Researcher: What surface of the target does the binder cover?

Modeller: A patch of strands, loops and a short helix on the Type VI lipoprotein IgE-like C-terminal domain-containing protein from a Chlamydiia bacterium. The binder is a nanobody. Every structure and binding change here comes from a prediction model, not from laboratory measurement.

Researcher: The target sequence is MNRMRLGICLLLFALVTSCTAQKQEETLTIQIRTTKSTNRGTPLYMIVKEATMAEYLLDDYHEIATQSFWKESEEKHLVKKVIIPGKTNKIVIDVPKKEGSMGLYFIFSNPGECWKYMIDQPQSKRVKVLLGEDQYEAINVYDG

The starting nanobody, numbered sequentially rather than by an antibody scheme, is EVQLVESGGGLVQAGGSLRLSCVASGITFGSPLMAWYRQPPGNERDWVATIDDGGTDYADSVKGRFTVSRDNAKNTLYLQMNSLEPEDTATYYCWDNIRMIWGQGTLVTVSS

A model of the two together, with the target as the first chain:
Amino acid sequence: MNRMRLGICLLLFALVTSCTAQKQEETLTIQIRTTKSTNRGTPLYMIVKEATMAEYLLDDYHEIATQSFWKESEEKHLVKKVIIPGKTNKIVIDVPKKEGSMGLYFIFSNPGECWKYMIDQPQSKRVKVLLGEDQYEAINVYDG
Amino acid sequence: EVQLVESGGGLVQAGGSLRLSCVASGITFGSPLMAWYRQPPGNERDWVATIDDGGTDYADSVKGRFTVSRDNAKNTLYLQMNSLEPEDTATYYCWDNIRMIWGQGTLVTVSS
């Protein structure tokens, strides 16, 4: 009639109470399609960072490119990724739940006019990018 | 004027190893983004490996066999190539992203 089963039941109760609530993370998914001629066949950086419309409009190519190569940035949610021509790249970024915007910046070696793009309210969005030789050719944004 | 000079190529038997070097002459600071490419005989130049301040990346065909590294104090990029196969036969080039230049290449021949 002596059973040590009482101690096991107490341990099971402690384990059950630890996982009742989970904060949902928000993400931004970016799929980048390239060809072997993208950036004239050489690697390029993509930068993703938080930006207001005012900041985005003022963002200068040389300033952003210098930040990507020469000094560490203290800007929020800055992500730097290398894009290899001829490959499709998928990047998932955690984003804040608060209202805001993200700038996408493509550091082409010989950039055309289409080198930056703004995503308003990036939470749970999917972005498809087509990169050409010297600039992006298309960007499409989808919900969920 | 900055030049990239690759060295360390040669003839090696399948299963062997080689270490390639790419030395940047001139200004001594390192480029944050550099890459190795290779051009097999009669084919297009193909990406092999990339290194930047966030890490390394490799083409699927060389993962686990090749390792890219660098010594910024010496302005030297390395490619350690292990378990070489005949399809690794190519001219190997380094690429410097900031300077937008290629090296002249070093030939690697892998015999069976």

Verdict on F29I, A35S and D52L together?

Modeller: Predicted to be highly detrimental. In the starting design, our reference, CDR1's Phe29 rests on target Trp70, Ala35 grazes target Pro43, and CDR2's Asp52 hydrogen-bonds to target Tyr45. Leucine cannot make that bond, but with no reliable pose for this design, blame cannot be assigned.

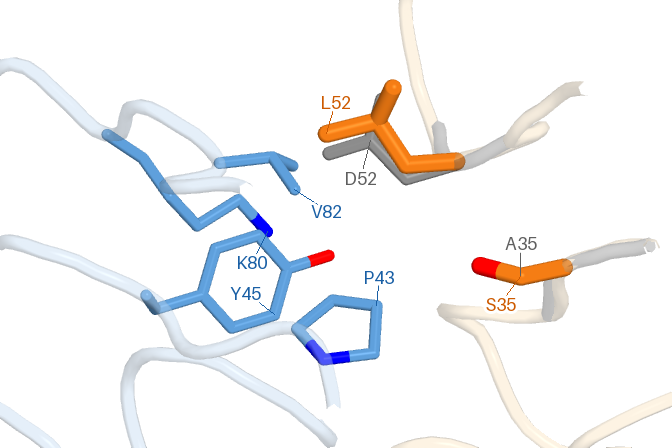
D52L and A35S laid onto the earlier pose near target Pro43 and Tyr45, with old side chains gray, new ones orange and target residues blue. In every panel, a dashed line is a polar contact in that particular model; the description keeps to bonds found in a majority of the models.

Researcher: How would you characterise the impact of L33F, D53W and Y58A on the bound state?

Modeller: It is greatly destabilised in the model, with no dependable pose. CDR1's Leu33 sits against target Tyr45 and Val82, where a ring may not fit. In CDR2, tryptophan removes Asp53's salt bridge to target Lys80, while Tyr58 has no consistent contact to lose.

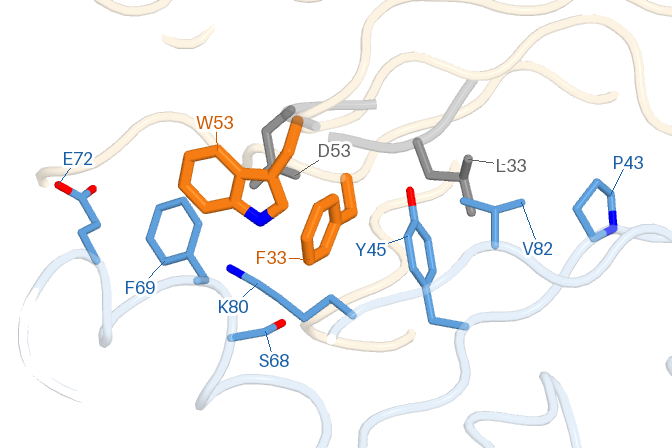
D53W and L33F near target Tyr45, Lys80 and Val82.

Researcher: What's the effect of N97L on binding?

Modeller: Strongly negative, by prediction. CDR3's Asn97 lies against Phe69 on the target helix. Leucine might seem a natural partner for that ring, yet no convincing pose emerges. Perhaps the spot cannot accommodate a bulkier, nonpolar side chain.

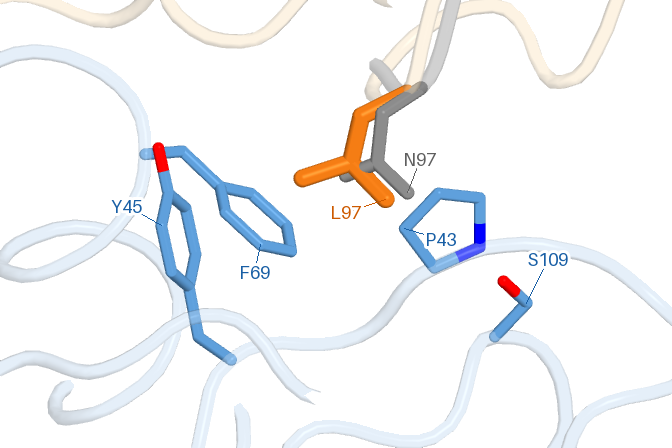
N97L near target Phe69 and Tyr45.

Researcher: Should I expect L33Y to boost binding?

Modeller: No, expect a steep decline. This edit alone leaves the complex without a trustworthy pose. As with phenylalanine, I infer that a ring is too large for Leu33's place against target Tyr45 and Val82.

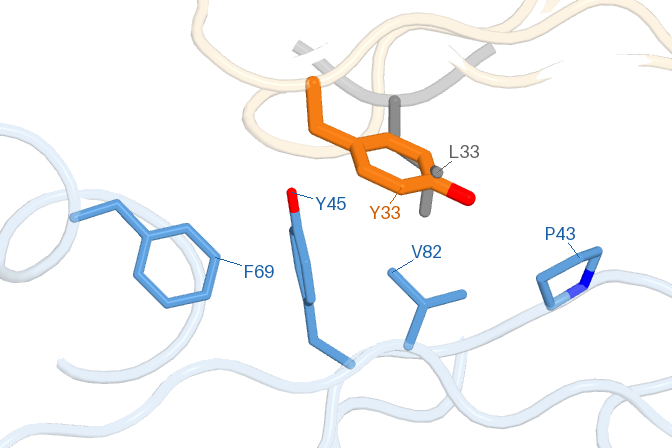
L33Y near target Tyr45 and Val82.

Researcher: After P32N, N97G and M100T, does the binder bind more or less avidly?

Modeller: More avidly, the model suggests, so this becomes the reference. The contacts don't explain it. CDR1's Pro32 leans on target Phe69, whereas Asn32 finds no stable partner. In CDR3, Gly97 and Thr100 only brush target Phe69 and Ser109, which their predecessors pack against. No single edit can take the credit.

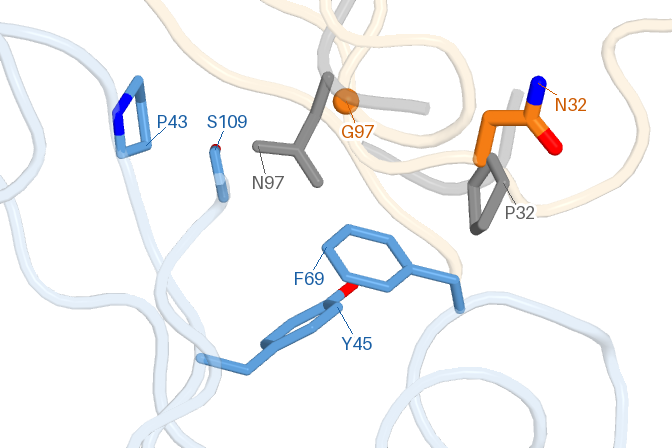
N97G and P32N near target Phe69.

Researcher: Verdict on I98A?

Modeller: Neutral in the prediction, so the reference stays. CDR3's Ile98 touches target Phe69 and Trp70, while alanine keeps only Phe69. The extra bulk apparently contributes little.

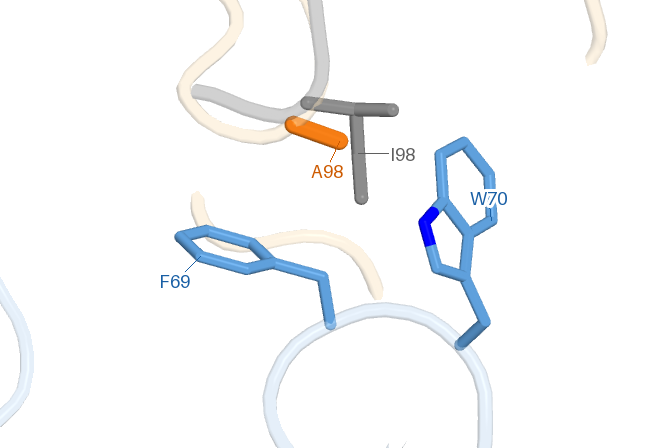
I98A beside target Phe69 and Trp70.

Researcher: How does pairing G30I with I98A affect the bound state?

Modeller: It is predicted to be stabilised, and both edits enter the reference. In CDR1, Gly30 has no lasting contact and Ile30 merely skims target Trp70, but their neighbours engage. Ser31 meets Trp70, and Asn32 hydrogen-bonds to the backbone of target Ser68 and Phe69. Ala98 reaches both aromatic rings, although framework Asp46 loses its salt bridge to target Lys36. Since I98A alone is neutral, G30I probably helps, perhaps by restraining the loop.

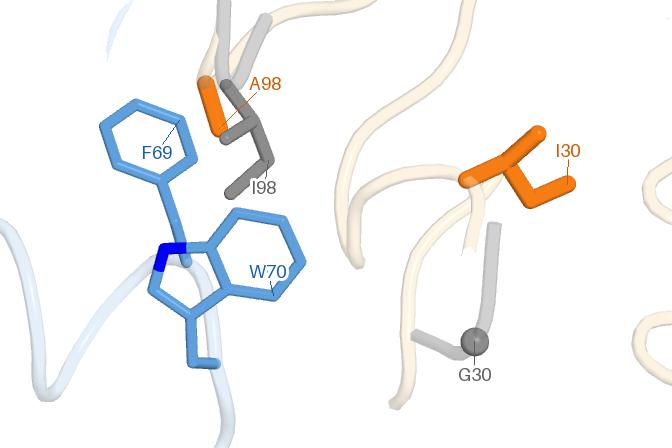
I98A and G30I near target Phe69 and Trp70.

Researcher: What's the effect of S31N, T50V and T100L?

Modeller: Negative, as modelled. CDR2's Val50 and CDR3's Leu100 press more closely on target Ile84 and Ser109 than the threonines do. But Asn31 gives up target Trp70 for a faint touch on Lys71, and binder Asn32 loses its backbone bonds to the helix. Added hydrophobic contact seems not to repay a loosened CDR1.

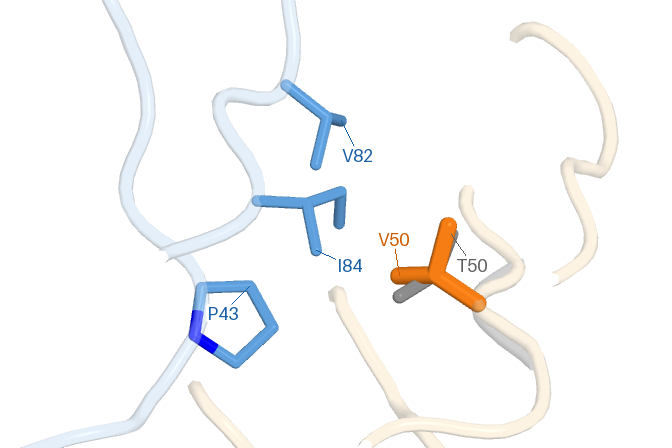
T50V near target Pro43, Val82 and Ile84.

Researcher: Should I expect D52L by itself to boost binding?

Modeller: No, a sharp drop is predicted, and no credible pose remains. Leucine is close to aspartate in size but cannot accept a hydrogen bond from target Tyr45, which suggests that Asp52's polar tip matters.

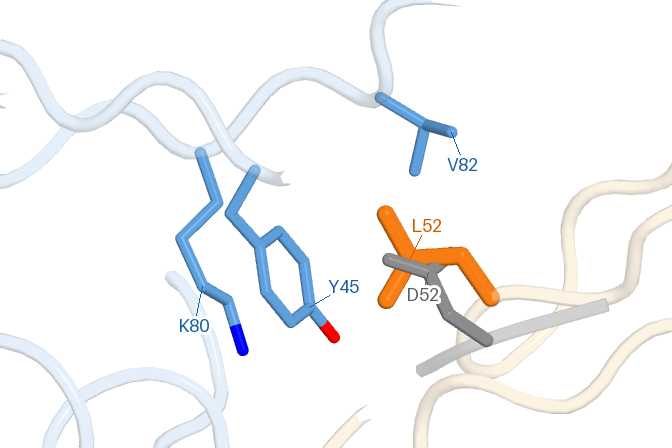
D52L near target Tyr45, Lys80 and Val82.

Researcher: After S31G, L33Y and Y58F, is binding more or less avid?

Modeller: Far less avid, the prediction says, with the pose unresolved. Glycine removes Ser31's side chain beside target Trp70, and Tyr58 still has no regular partner. Leu33 now nestles among target Tyr45, Phe69 and Val82, and given its earlier result, L33Y could suffice to explain the drop.

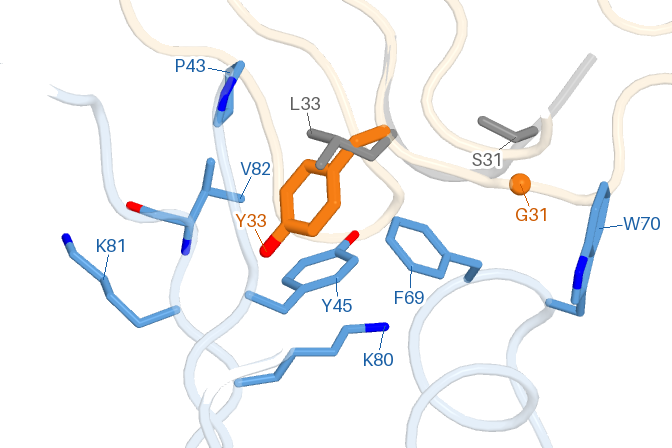
L33Y and S31G laid onto the earlier pose near target Tyr45, Phe69, Trp70 and Val82.

Researcher: Verdict on A98T?

Modeller: Detrimental, by prediction. Unlike alanine, Thr98 holds target Phe69 without Trp70. Binder Ser31 also leaves Trp70, and Asn32's backbone bonds to the helix disappear. Isoleucine matches alanine in an earlier design, so size alone is an incomplete explanation. Threonine may disturb the arrangement CDR1 has since adopted.

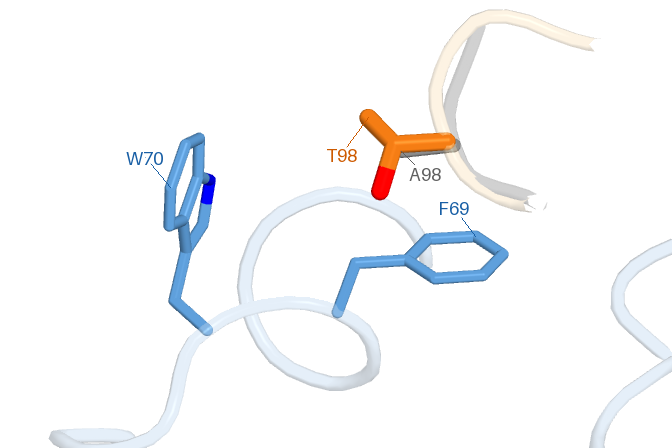
A98T beside target Phe69 and Trp70.

Researcher: How would you characterise the impact of S31P on the bound state?

Modeller: The modelled complex is stabilised, making this the reference. Ser31 touches only target Trp70, whereas proline lies against Phe69 too. Binder Thr50 and Asp52 also settle onto target Pro43 and Val82. Proline's ring suits aromatic faces, and its rigidity may steady CDR1.

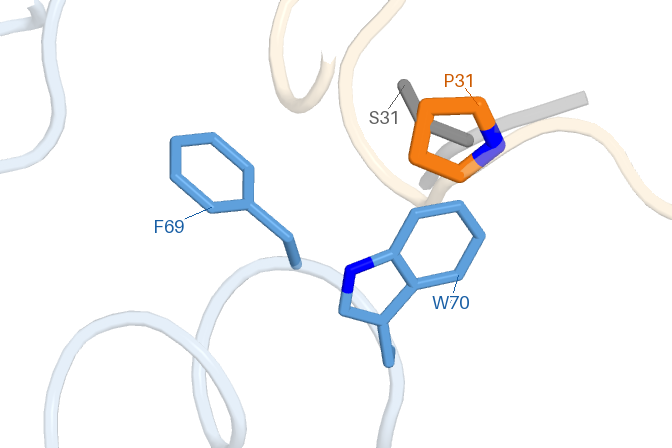
S31P beside target Phe69 and Trp70.

Researcher: What's the effect of D52Y, D57L and G97Q on binding?

Modeller: Strongly negative in the model, which cannot place the binder with confidence. Tyrosine replaces compact Asp52 against target Tyr45 and Val82. CDR2's Asp57, lightly touching target Ile84 and Lys87, loses its charge, and glutamine adds bulk beside target Phe69. Any of these could contribute.

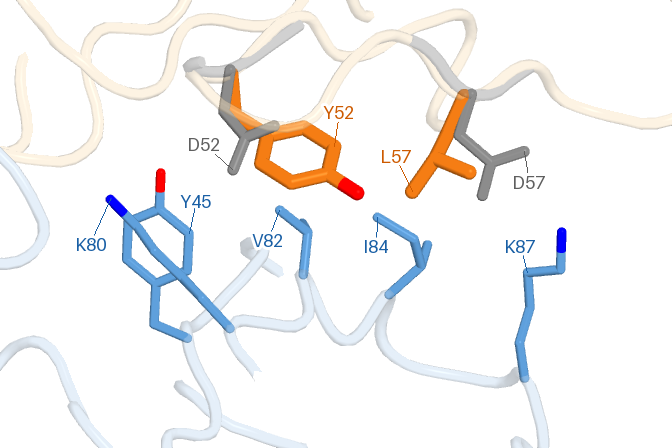
D52Y and D57L laid onto the earlier pose near target Tyr45, Val82, Ile84 and Lys87.

Researcher: Should I expect D52F with D57W to boost binding?

Modeller: No, expect a large decline, again without a reliable pose. Phenylalanine cannot keep Asp52's hydrogen bond to target Tyr45. Both edits also replace acids with large rings near target Lys80 and Lys87, probably a poor match in shape and charge.

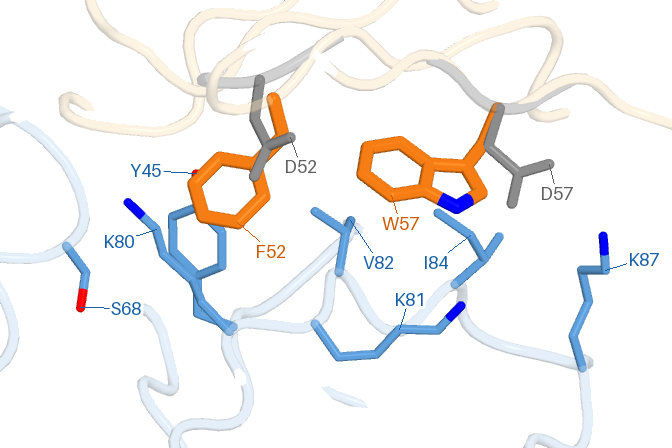
D52F and D57W laid onto the earlier pose near target Tyr45, Lys80, Ile84 and Lys87.

Researcher: After N32Q and A98V, does it bind more or less avidly?

Modeller: Much less avidly, according to the model. Binder Asn32 bonds to the backbone of target Ser68, Phe69 and Lys71. The longer glutamine keeps a bond only to Phe69, though it reaches Trp70. Val98 loses Trp70, and binder Pro31 leaves both rings. Asp46 regains target Lys36, evidently without compensating. Either edit could be upsetting the fit around the helix.

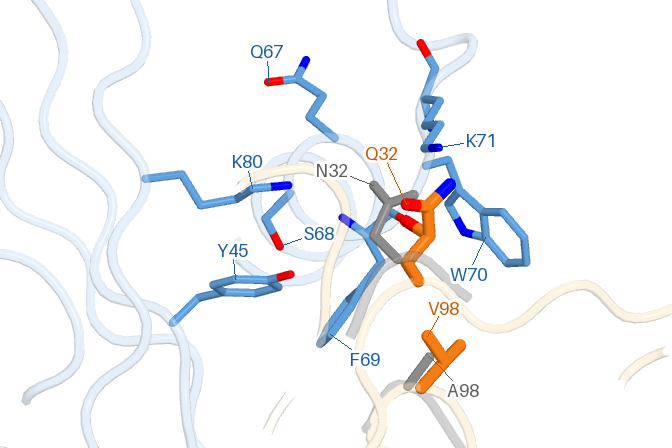
N32Q and A98V near target Ser68, Phe69, Trp70 and Lys71.

Researcher: Which design is best overall?

Modeller: The one carrying G30I, S31P, P32N, N97G, I98A and M100T. It has a confidently modelled interface and is predicted to bind far better than the start.

Its sequence is EVQLVESGGGLVQAGGSLRLSCVASGITFIPNLMAWYRQPPGNERDWVATIDDGGTDYADSVKGRFTVSRDNAKNTLYLQMNSLEPEDTATYYCWDGARTIWGQGTLVTVSS

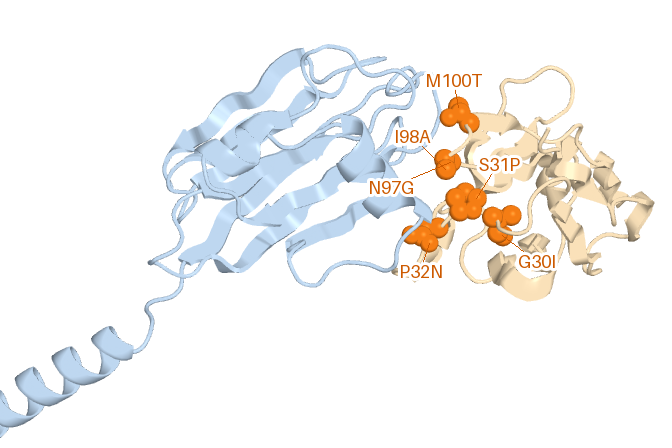
The final complex, with the target pale blue, the binder pale orange and side chains that differ from the start as orange spheres.

Researcher: So what does this target want from a binder?

Modeller: The predictions favour a close fit around target Phe69 and Trp70, using compact, nonpolar Pro31 and Ala98, with Asn32 bonding to the nearby backbone and Ile30 possibly steadying the loop. On the strands, they favour aliphatic Leu33 and polar Asp52 against target Tyr45 and Val82, with Asp53 pairing with target Lys80. Binder Tyr37, Trp47, Trp95 and Trp102, never varied, cover target Gly41 to Pro43 and Ile84. The predictions argue against rings at binder position 33, hydrophobic replacements for Asp52, leucine at 97 and threonine at 98.